Side-chain replacements in a minibinder against a DUF2971 domain-containing protein

A phenylalanine stands out among the isoleucines, leucines and aspartates of one site on the target, a DUF2971 domain-containing protein. The binder modelled against this site is a 90-residue minibinder. All effects on binding described here come from computed structures, and none from measurements at the bench.

Target sequence: MWKIYRENSHDLGFVLANLFSQSIDIREFNLWIDRVILQMPIDETPHYVFDLIDFNQGLCHIYKIIGFAPNSDLSEAEKNALTGIAFARNINLYEPDMTKAEALKALEENPHILDRYRLFFPFIEIDQTNVF

Starting binder sequence: MSKLEEAKENARKMYRKALPRMERLGFSEEVKELIKEFFELVLNAGSEEDLEKLMERALSATSDPEIKKSIKVIYQIALRHLARIKKELQ

Predicted starting complex, target first:
């Protein structure tokens, strides 16, 4: 069961943290939304999930569709690890707030973040040599 | 607008949103027509059994696993809208 509710939003919060850290893009976010729809019983799936299908608007509109502010419960170091994943994917980051070396160190120090990323986004391949 | 008409309009919007996905993934015309029938059934408050039969026909009309996965997503969407329309008819 995905934690995607107003009262328990840690999984949605993690996915949005990935979007804002640029470790996933909008297309990959939409693939995760498809996974939620396929995996959860229809009567347990919040209505906003269906409004996010094939979302293609600017990220500033996403919270209006959701209707609340999801909580990732990630530390700053864990968020830096997400930036590390973006660098490991060779993403040309828009306005990065740290160097590649700093971000990859944060990822190395927080290996549970990479493990969780792989569980959430099994359709994404990361070259193992890039995450050493 | 009544709650029933709002529910029907929401279902029509979902079908219109599915059109670009079907084009991007290369759905055949046969499968596209079956998906259209999902939403016609939804708008007419048809049976869940008939919707499932349409879904099985759509799955049988393609061998592409990514298209099969998308058909299942669209089927789940149709089920939710069917349930809402039936609720508003009570």
């Amino acid at each position: 069961m995905w934690k995607i509710y107003r009262e328990n939003s840690h999984d949605l919060g993690f996915v949005l943290a990935n979007l804002f850290s640029q470790s996933i893009d909008i297309r990959e976010f939409n693939l995760w939304i498809d996974r939620v729809i396929l995996q959860m019983p229809i009567d347990e799936t919040p209505h906003y999930v269906f409004d996010l299908i094939d979302f293609n608007q600017g990220l500033c509109h996403i919270y209006k569709i959701i209707g609340f502010a999801p909580n990732s419960d990630l530390s700053e170091a864990e968020k830096n690890a997400l930036t590390g994943i973006a660098f490991a994917r060779n993403i040309n980051l828009y306005e990065p707030d740290m160097t590649k070396a700093e971000a990859l160190k944060a990822l190395e120090e927080n290996p549970h973040i990479l493990d969780r990323y792989r569980l959430f986004f099994p359709f994404i391949e990361i070259d193992q040599t890039n995450v050493f | 607008m009544s709650k029933l008409e709002e529910a029907k309009e929401n279902a029509r919007k979902m079908y219109r949103k599915a059109l670009p996905r079907m084009e991007r993934l290369g759905f055949s015309e046969e499968v596209k027509e079956l998906i259209k029938e999902f939403f016609e059934l939804v708008l007419n408050a048809g049976s869940e059994e008939d919707l499932e039969k349409l879904m099985e026909r759509a799955l049988s009309a393609t061998s592409d696993p990514e298209i099969k996965k998308s058909i299942k997503v669209i089927y789940q969407i149709a089920l939710r809208h069917l349930a809402r329309i039936k609720k508003e008819l009570q």

Each trial makes one replacement in the template, meaning the best binder so far. The starting sequence is the first template.

Trial 1. What happens when R21M puts methionine in place of an arginine in binder helix 1? Result: Predicted affinity is far lower. In the template, R21 forms salt bridges with target D34 and D54 and also lies against D54. Methionine is long but uncharged and can form neither bridge, which probably explains why the variant cannot be placed reliably on the target.

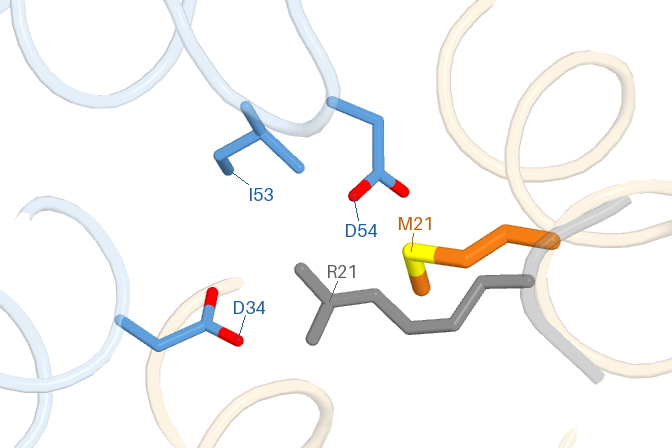
R21M laid onto the template's pose, with the old side chain gray, the new one orange and target D34, I53 and D54 blue. Here and below, any dashes link polar atoms that lie close in one sampled model; a bond that most other predictions lack is treated as absent in the text.

Trial 2. How does the binder fare with I77F, which puts an aromatic ring in helix 4? Result: The modelled interaction gets weaker. Binder I77 rests against target F50 and I53, whereas the phenylalanine variant has no dependable binding position. Both side chains are hydrophobic, so the likely difficulty is a ring too bulky for the space.

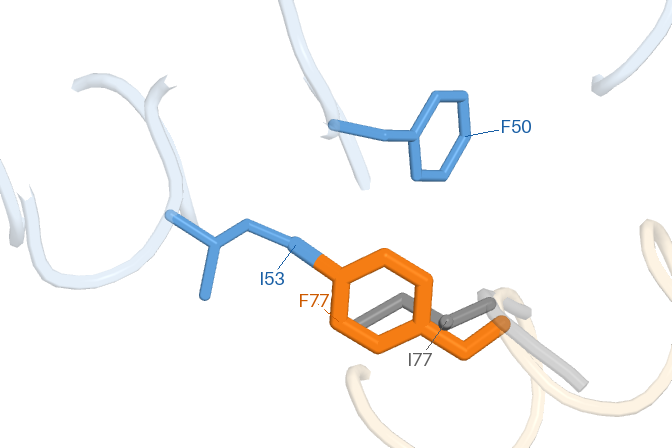
I77F beside target F50 and I53.

Trial 3. What does proline do in binder helix 1, as R21P? Result: The calculation strongly disfavors it. Proline cannot reproduce the arginine's salt bridges to target D34 and D54, and no trustworthy arrangement of the complex emerges. It also lacks the backbone hydrogen that helical hydrogen bonding requires, so a distorted helix may add to the loss.

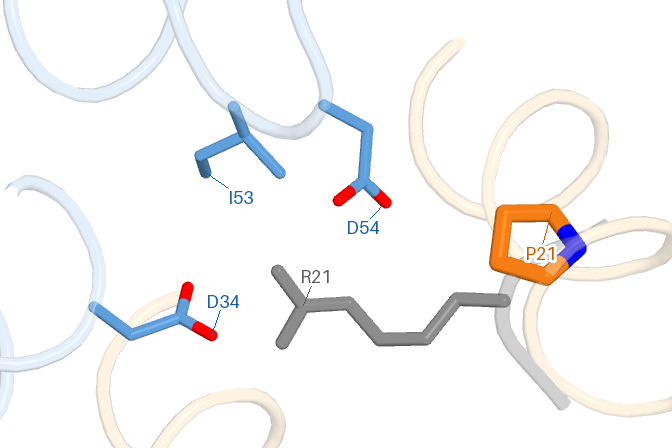
R21P superimposed on the template's pose, near target D34, I53 and D54.

Trial 4. K17L trades a lysine in binder helix 1 for leucine. How does the variant compare? Result: It is a poorer predicted binder. K17 only grazes target F50, D51 and D54, yet with leucine the binder's placement becomes uncertain. A positive charge near two aspartates may help even without close contact.

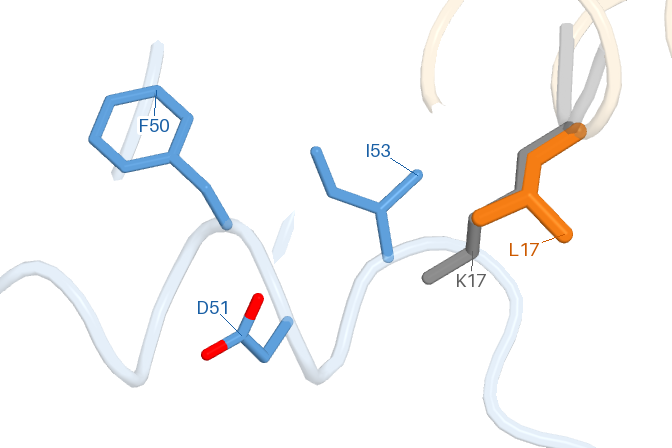
K17L overlaid on the template's pose, with target F50, D51 and I53.

Trial 5. What follows from L79P, a leucine-to-proline replacement in binder helix 4? Result: The modelled interaction gets much weaker. L79 makes only glancing contact with target I42, and the variant has no reliable docking position. So small a contact hardly accounts for the loss; more plausibly, proline disrupts the helix that supplies much of the interface.

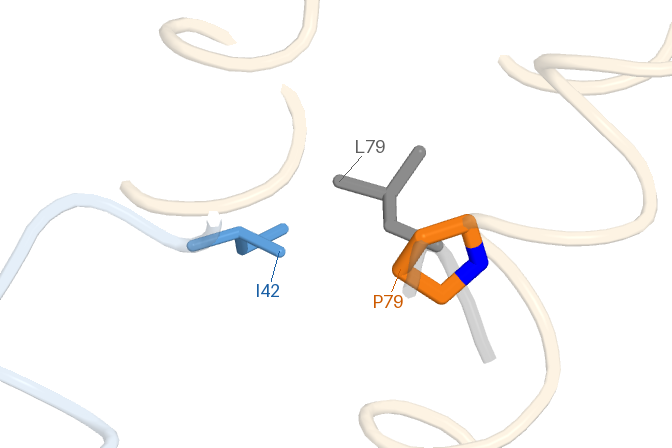
L79P next to target I42.

Trial 6. What is the effect of R21K, which exchanges one positive side chain for another in binder helix 1? Result: Predicted affinity is much lower. The template's bridges to target D34 and D54 give way to an uncertain complex. Charge alone seems insufficient: arginine's broad guanidinium group can donate hydrogen bonds in several directions, while lysine's shorter side chain ends in a single amino group.

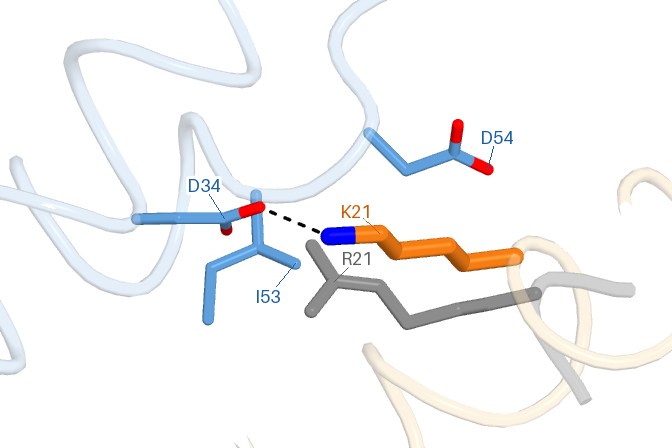
R21K with target D34, I53 and D54.

Trial 7. How does histidine perform at the same binder position, in R21H? Result: This variant is a far poorer predicted binder. It finds no well-defined position on the target. Histidine is shorter than arginine and mostly uncharged at neutral pH, so it probably cannot link target D34 and D54 as R21 does.

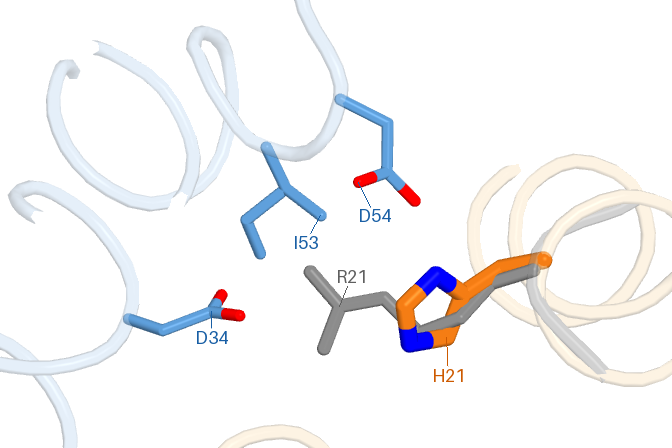
R21H laid onto the template's pose, near target D34, I53 and D54.

Trial 8. R80F turns an arginine in binder helix 4 into phenylalanine. What comes of it? Result: The modelled interaction gets much stronger, and this variant becomes the template. R80 hydrogen-bonds to the backbone of target I42 and T45 and lies against I42 and F50. F80 gives up those bonds and nestles against I42, H47 and F50, a largely nonpolar group that appears to suit an aromatic ring. Elsewhere, binder K17 gains a hydrogen bond to the backbone of target I53, while binder R24 loses its salt bridge with target D54.

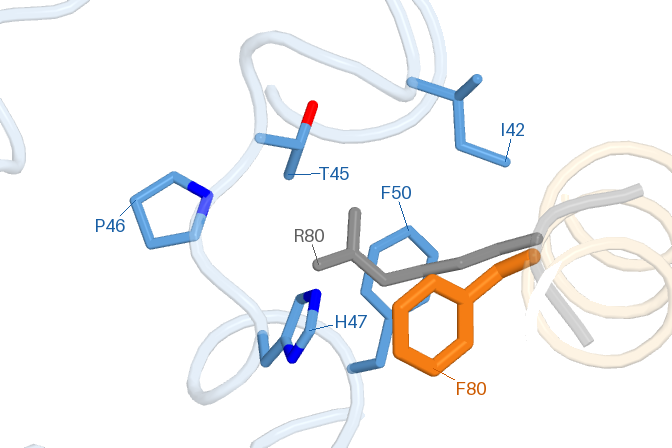
R80F among target I42, T45, P46, H47 and F50.

Trial 9. With F80 in place, how does the template respond to R21V in helix 1? Result: The replacement is heavily disfavored by the calculation. R21 still bridges target D34 and D54 in this template, and the valine variant cannot be positioned with confidence. A short, nonpolar branch presumably offers the two carboxylates nothing to pair with.

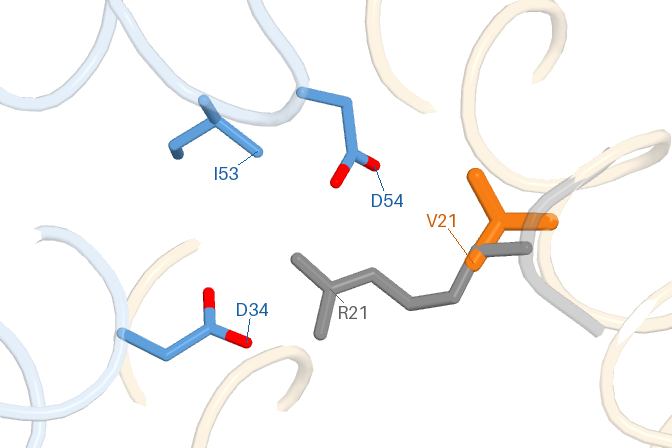
R21V overlaid on the template's pose, with target D34, I53 and D54.

Trial 10. What about M14L, an exchange of hydrophobic residues in binder helix 1? Result: Predicted affinity is far lower. Methionine and leucine each just brush target F50 and I53, so the contacts do not explain the drop. One possibility is that flexible, unbranched methionine fits where branched leucine does not.

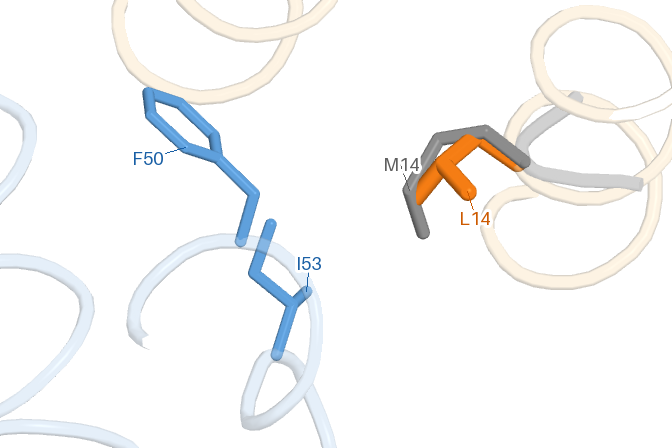
M14L beside target F50 and I53.

Trial 11. What happens when R21A trims this helix 1 arginine to a methyl side chain? Result: The variant is a much poorer predicted binder. Alanine cannot form the salt bridges to target D34 and D54, and the model settles on no reliable complex. As with valine, both reach and charge appear to be missing.

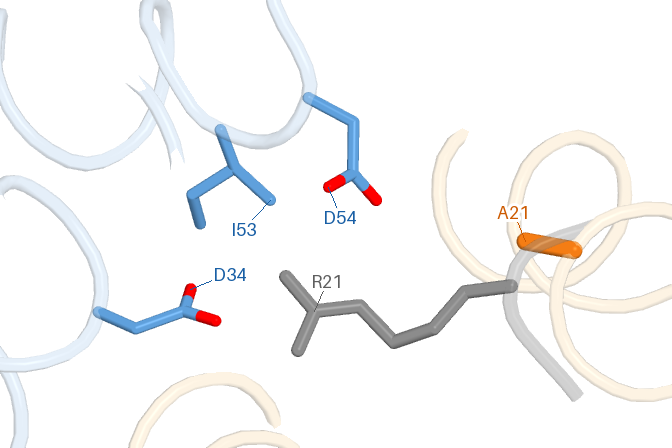
R21A superimposed on the template's pose, near target D34, I53 and D54.

Trial 12. How does R21K fare now that the template carries F80? Result: Once again, the modelled interaction gets far weaker. Arginine pairs with target D34 and D54, whereas lysine leaves the binder's position in doubt. The aromatic packing in helix 4 apparently does not relieve the need for arginine's geometry in helix 1.

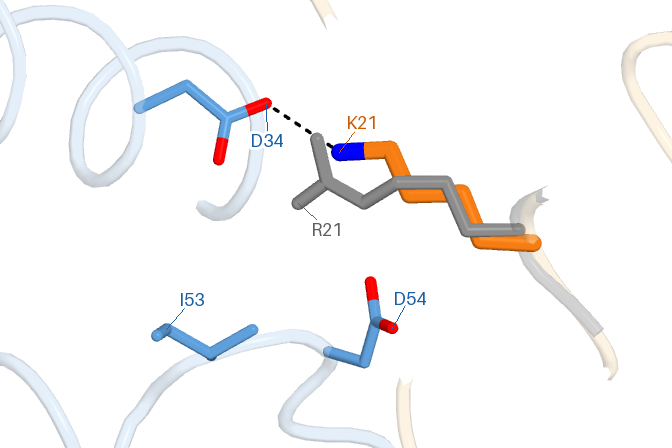
R21K alongside target D34, I53 and D54.

Trial 13. R84N places a short, neutral amide in binder helix 4. What is the outcome? Result: Predicted affinity is about the same, and the template keeps R84. The arginine hydrogen-bonds to target H47, while asparagine makes no consistent contact with the target. That bond seems to contribute little, perhaps because water can satisfy the same groups.

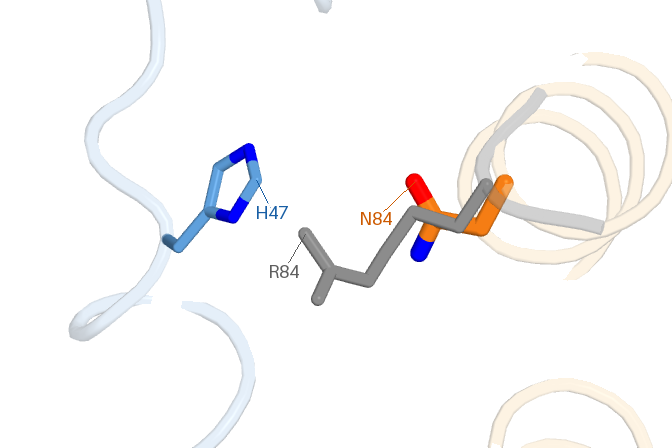
R84N near target H47.

Trial 14. What does phenylalanine do in place of a glutamine in binder helix 4, as Q76F? Result: It is strongly disfavored by the calculation. Both side chains lie against target I37. In the variant, however, binder L79 gains contact with target I42 and binder F80 loses it. The added ring may shift how the helix sits, at the expense of the fit around F80.

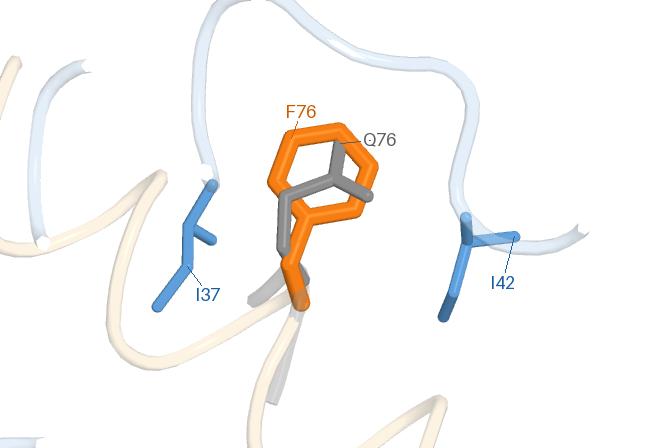
Q76F with target I37 and I42.

Trial 15. How does the binder respond to V73K, which brings a lysine into helix 4? Result: Predicted affinity is much lower. V73 fits against target D34, I37 and L38, and the lysine variant has no dependable placement. Although an aspartate is nearby, a long, charged side chain is probably hard to accommodate against the two hydrophobic residues.

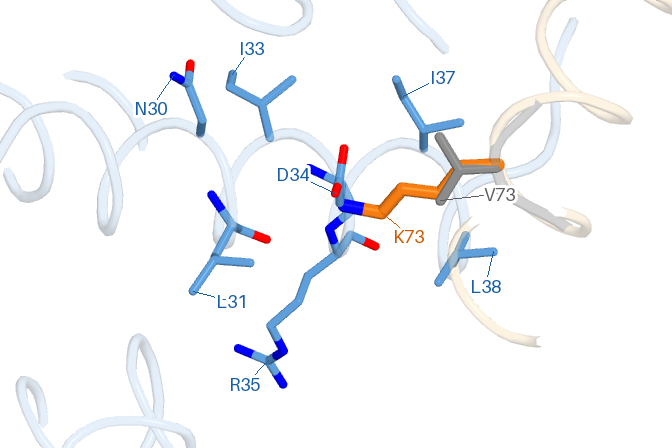
V73K laid onto the template's pose, with target residues including D34, I37 and L38.

Trial 16. A83K introduces lysine farther along binder helix 4. How does it compare? Result: The variant is a better predicted binder and takes over as the template. A83 has no lasting contact with the target, whereas K83 lies against target I42, as binder L79 now does too. Lysine's hydrocarbon stem may cover the isoleucine while its charged tip stays in water. Target D43 is close by, but no salt bridge to it is seen.

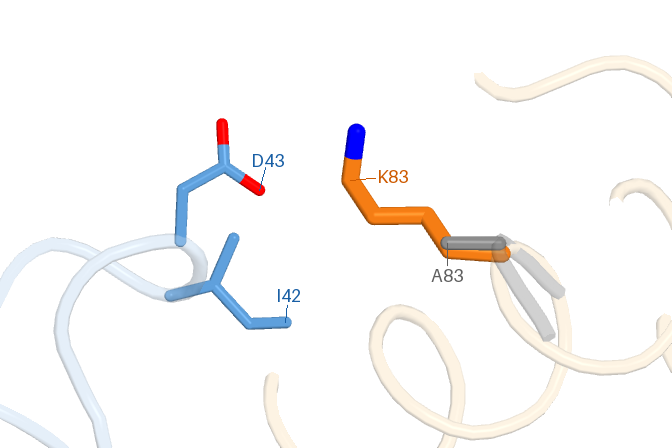
A83K beside target I42 and D43.

Trial 17. What is the effect of I77A, which shortens a side chain in binder helix 4? Result: Predicted affinity is higher, and A77 is carried into the template. I77 presses against target I53, while alanine only skims F50 and I53. Other binder residues gain contacts: K17 hydrogen-bonds to the backbone of target D51, R21 lies against target D54, and V73 meets target I37. Removing bulk may let both helices settle closer, which would also fit the loss with the larger phenylalanine in trial 2.

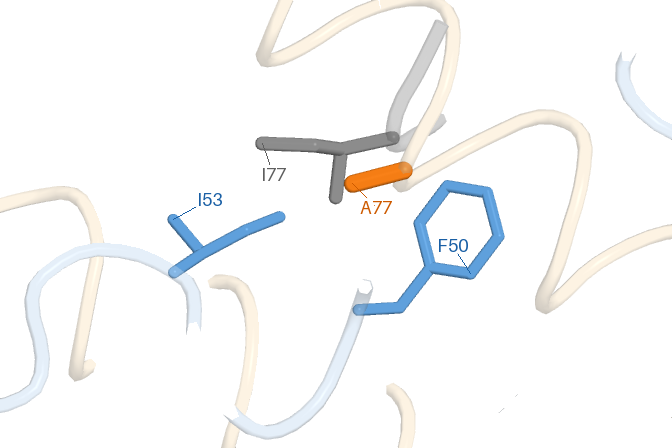
I77A next to target F50 and I53.

Trial 18. What happens when F80Y adds a hydroxyl to the ring in binder helix 4? Result: The modelled interaction is essentially unchanged, so the template retains F80. Tyrosine sits against target I42, H47 and F50 just as phenylalanine does. The shared ring appears to be what matters, with the hydroxyl simply tolerated.

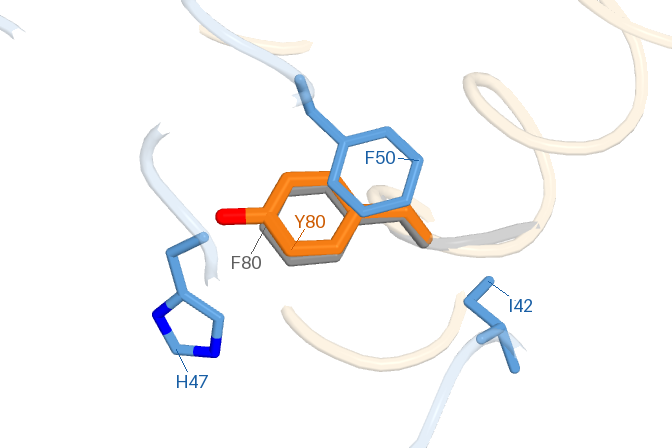
F80Y among target I42, H47 and F50.

Trial 19. K72M exchanges a lysine in binder helix 4 for methionine. How does it fare? Result: The calculation has no clear preference, and K72 stays in the template. Lysine rests on target L38, which methionine hardly reaches. In the variant, binder R24 also comes near the similarly charged R27 of the target. Neither difference appears to count for much.

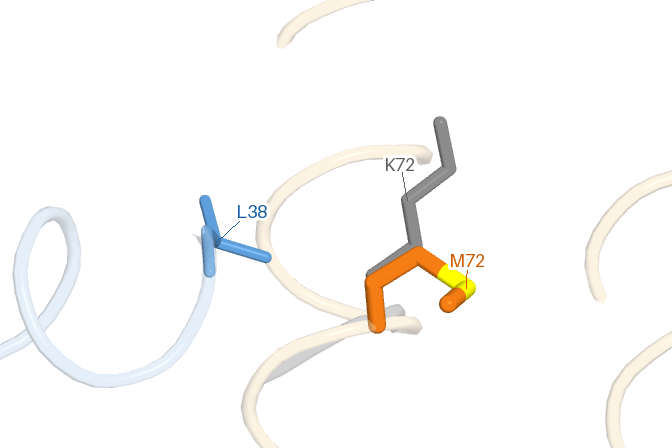
K72M near target L38.

The best design overall is the template established in trial 17. It carries R80F, A83K and I77A, its predicted affinity is far higher than that of the starting binder, and its interface is modelled with confidence.

Final binder sequence: MSKLEEAKENARKMYRKALPRMERLGFSEEVKELIKEFFELVLNAGSEEDLEKLMERALSATSDPEIKKSIKVIYQAALFHLKRIKKELQ

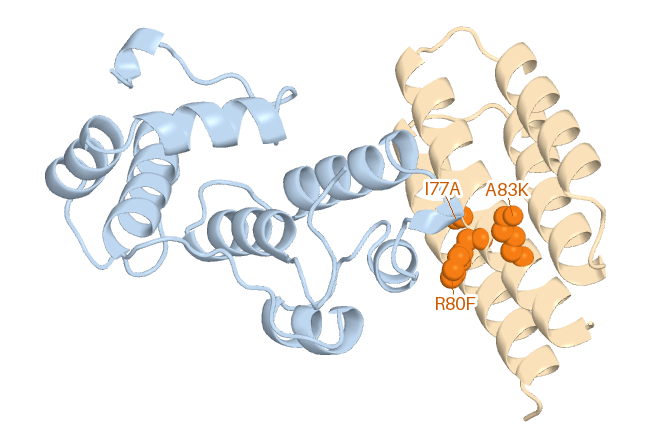
The whole final complex, with the target pale blue, the binder pale orange and the side chains from I77A, R80F and A83K as orange spheres.

On binder helix 1, the predictions favor arginine at position 21, where it pairs with target D34 and D54. Every alternative tried there, lysine included, is strongly disfavored. They also favor lysine over leucine at 17, which in the final design hydrogen-bonds to the backbone of target D51 and I53, and methionine over leucine at 14, beside target I53.

On binder helix 4, they favor an aromatic ring at 80, either phenylalanine or tyrosine, against target I42, H47 and F50. Around it they prefer a compact valine at 73, glutamine at 76, a small alanine at 77 and lysine at 83. Positions 72 and 84 each tolerate the one alternative tried. The changes to avoid, according to the predictions, are any loss of binder R21, a bulky ring at 76 or 77, a long charged side chain at 73, and proline in either contact helix.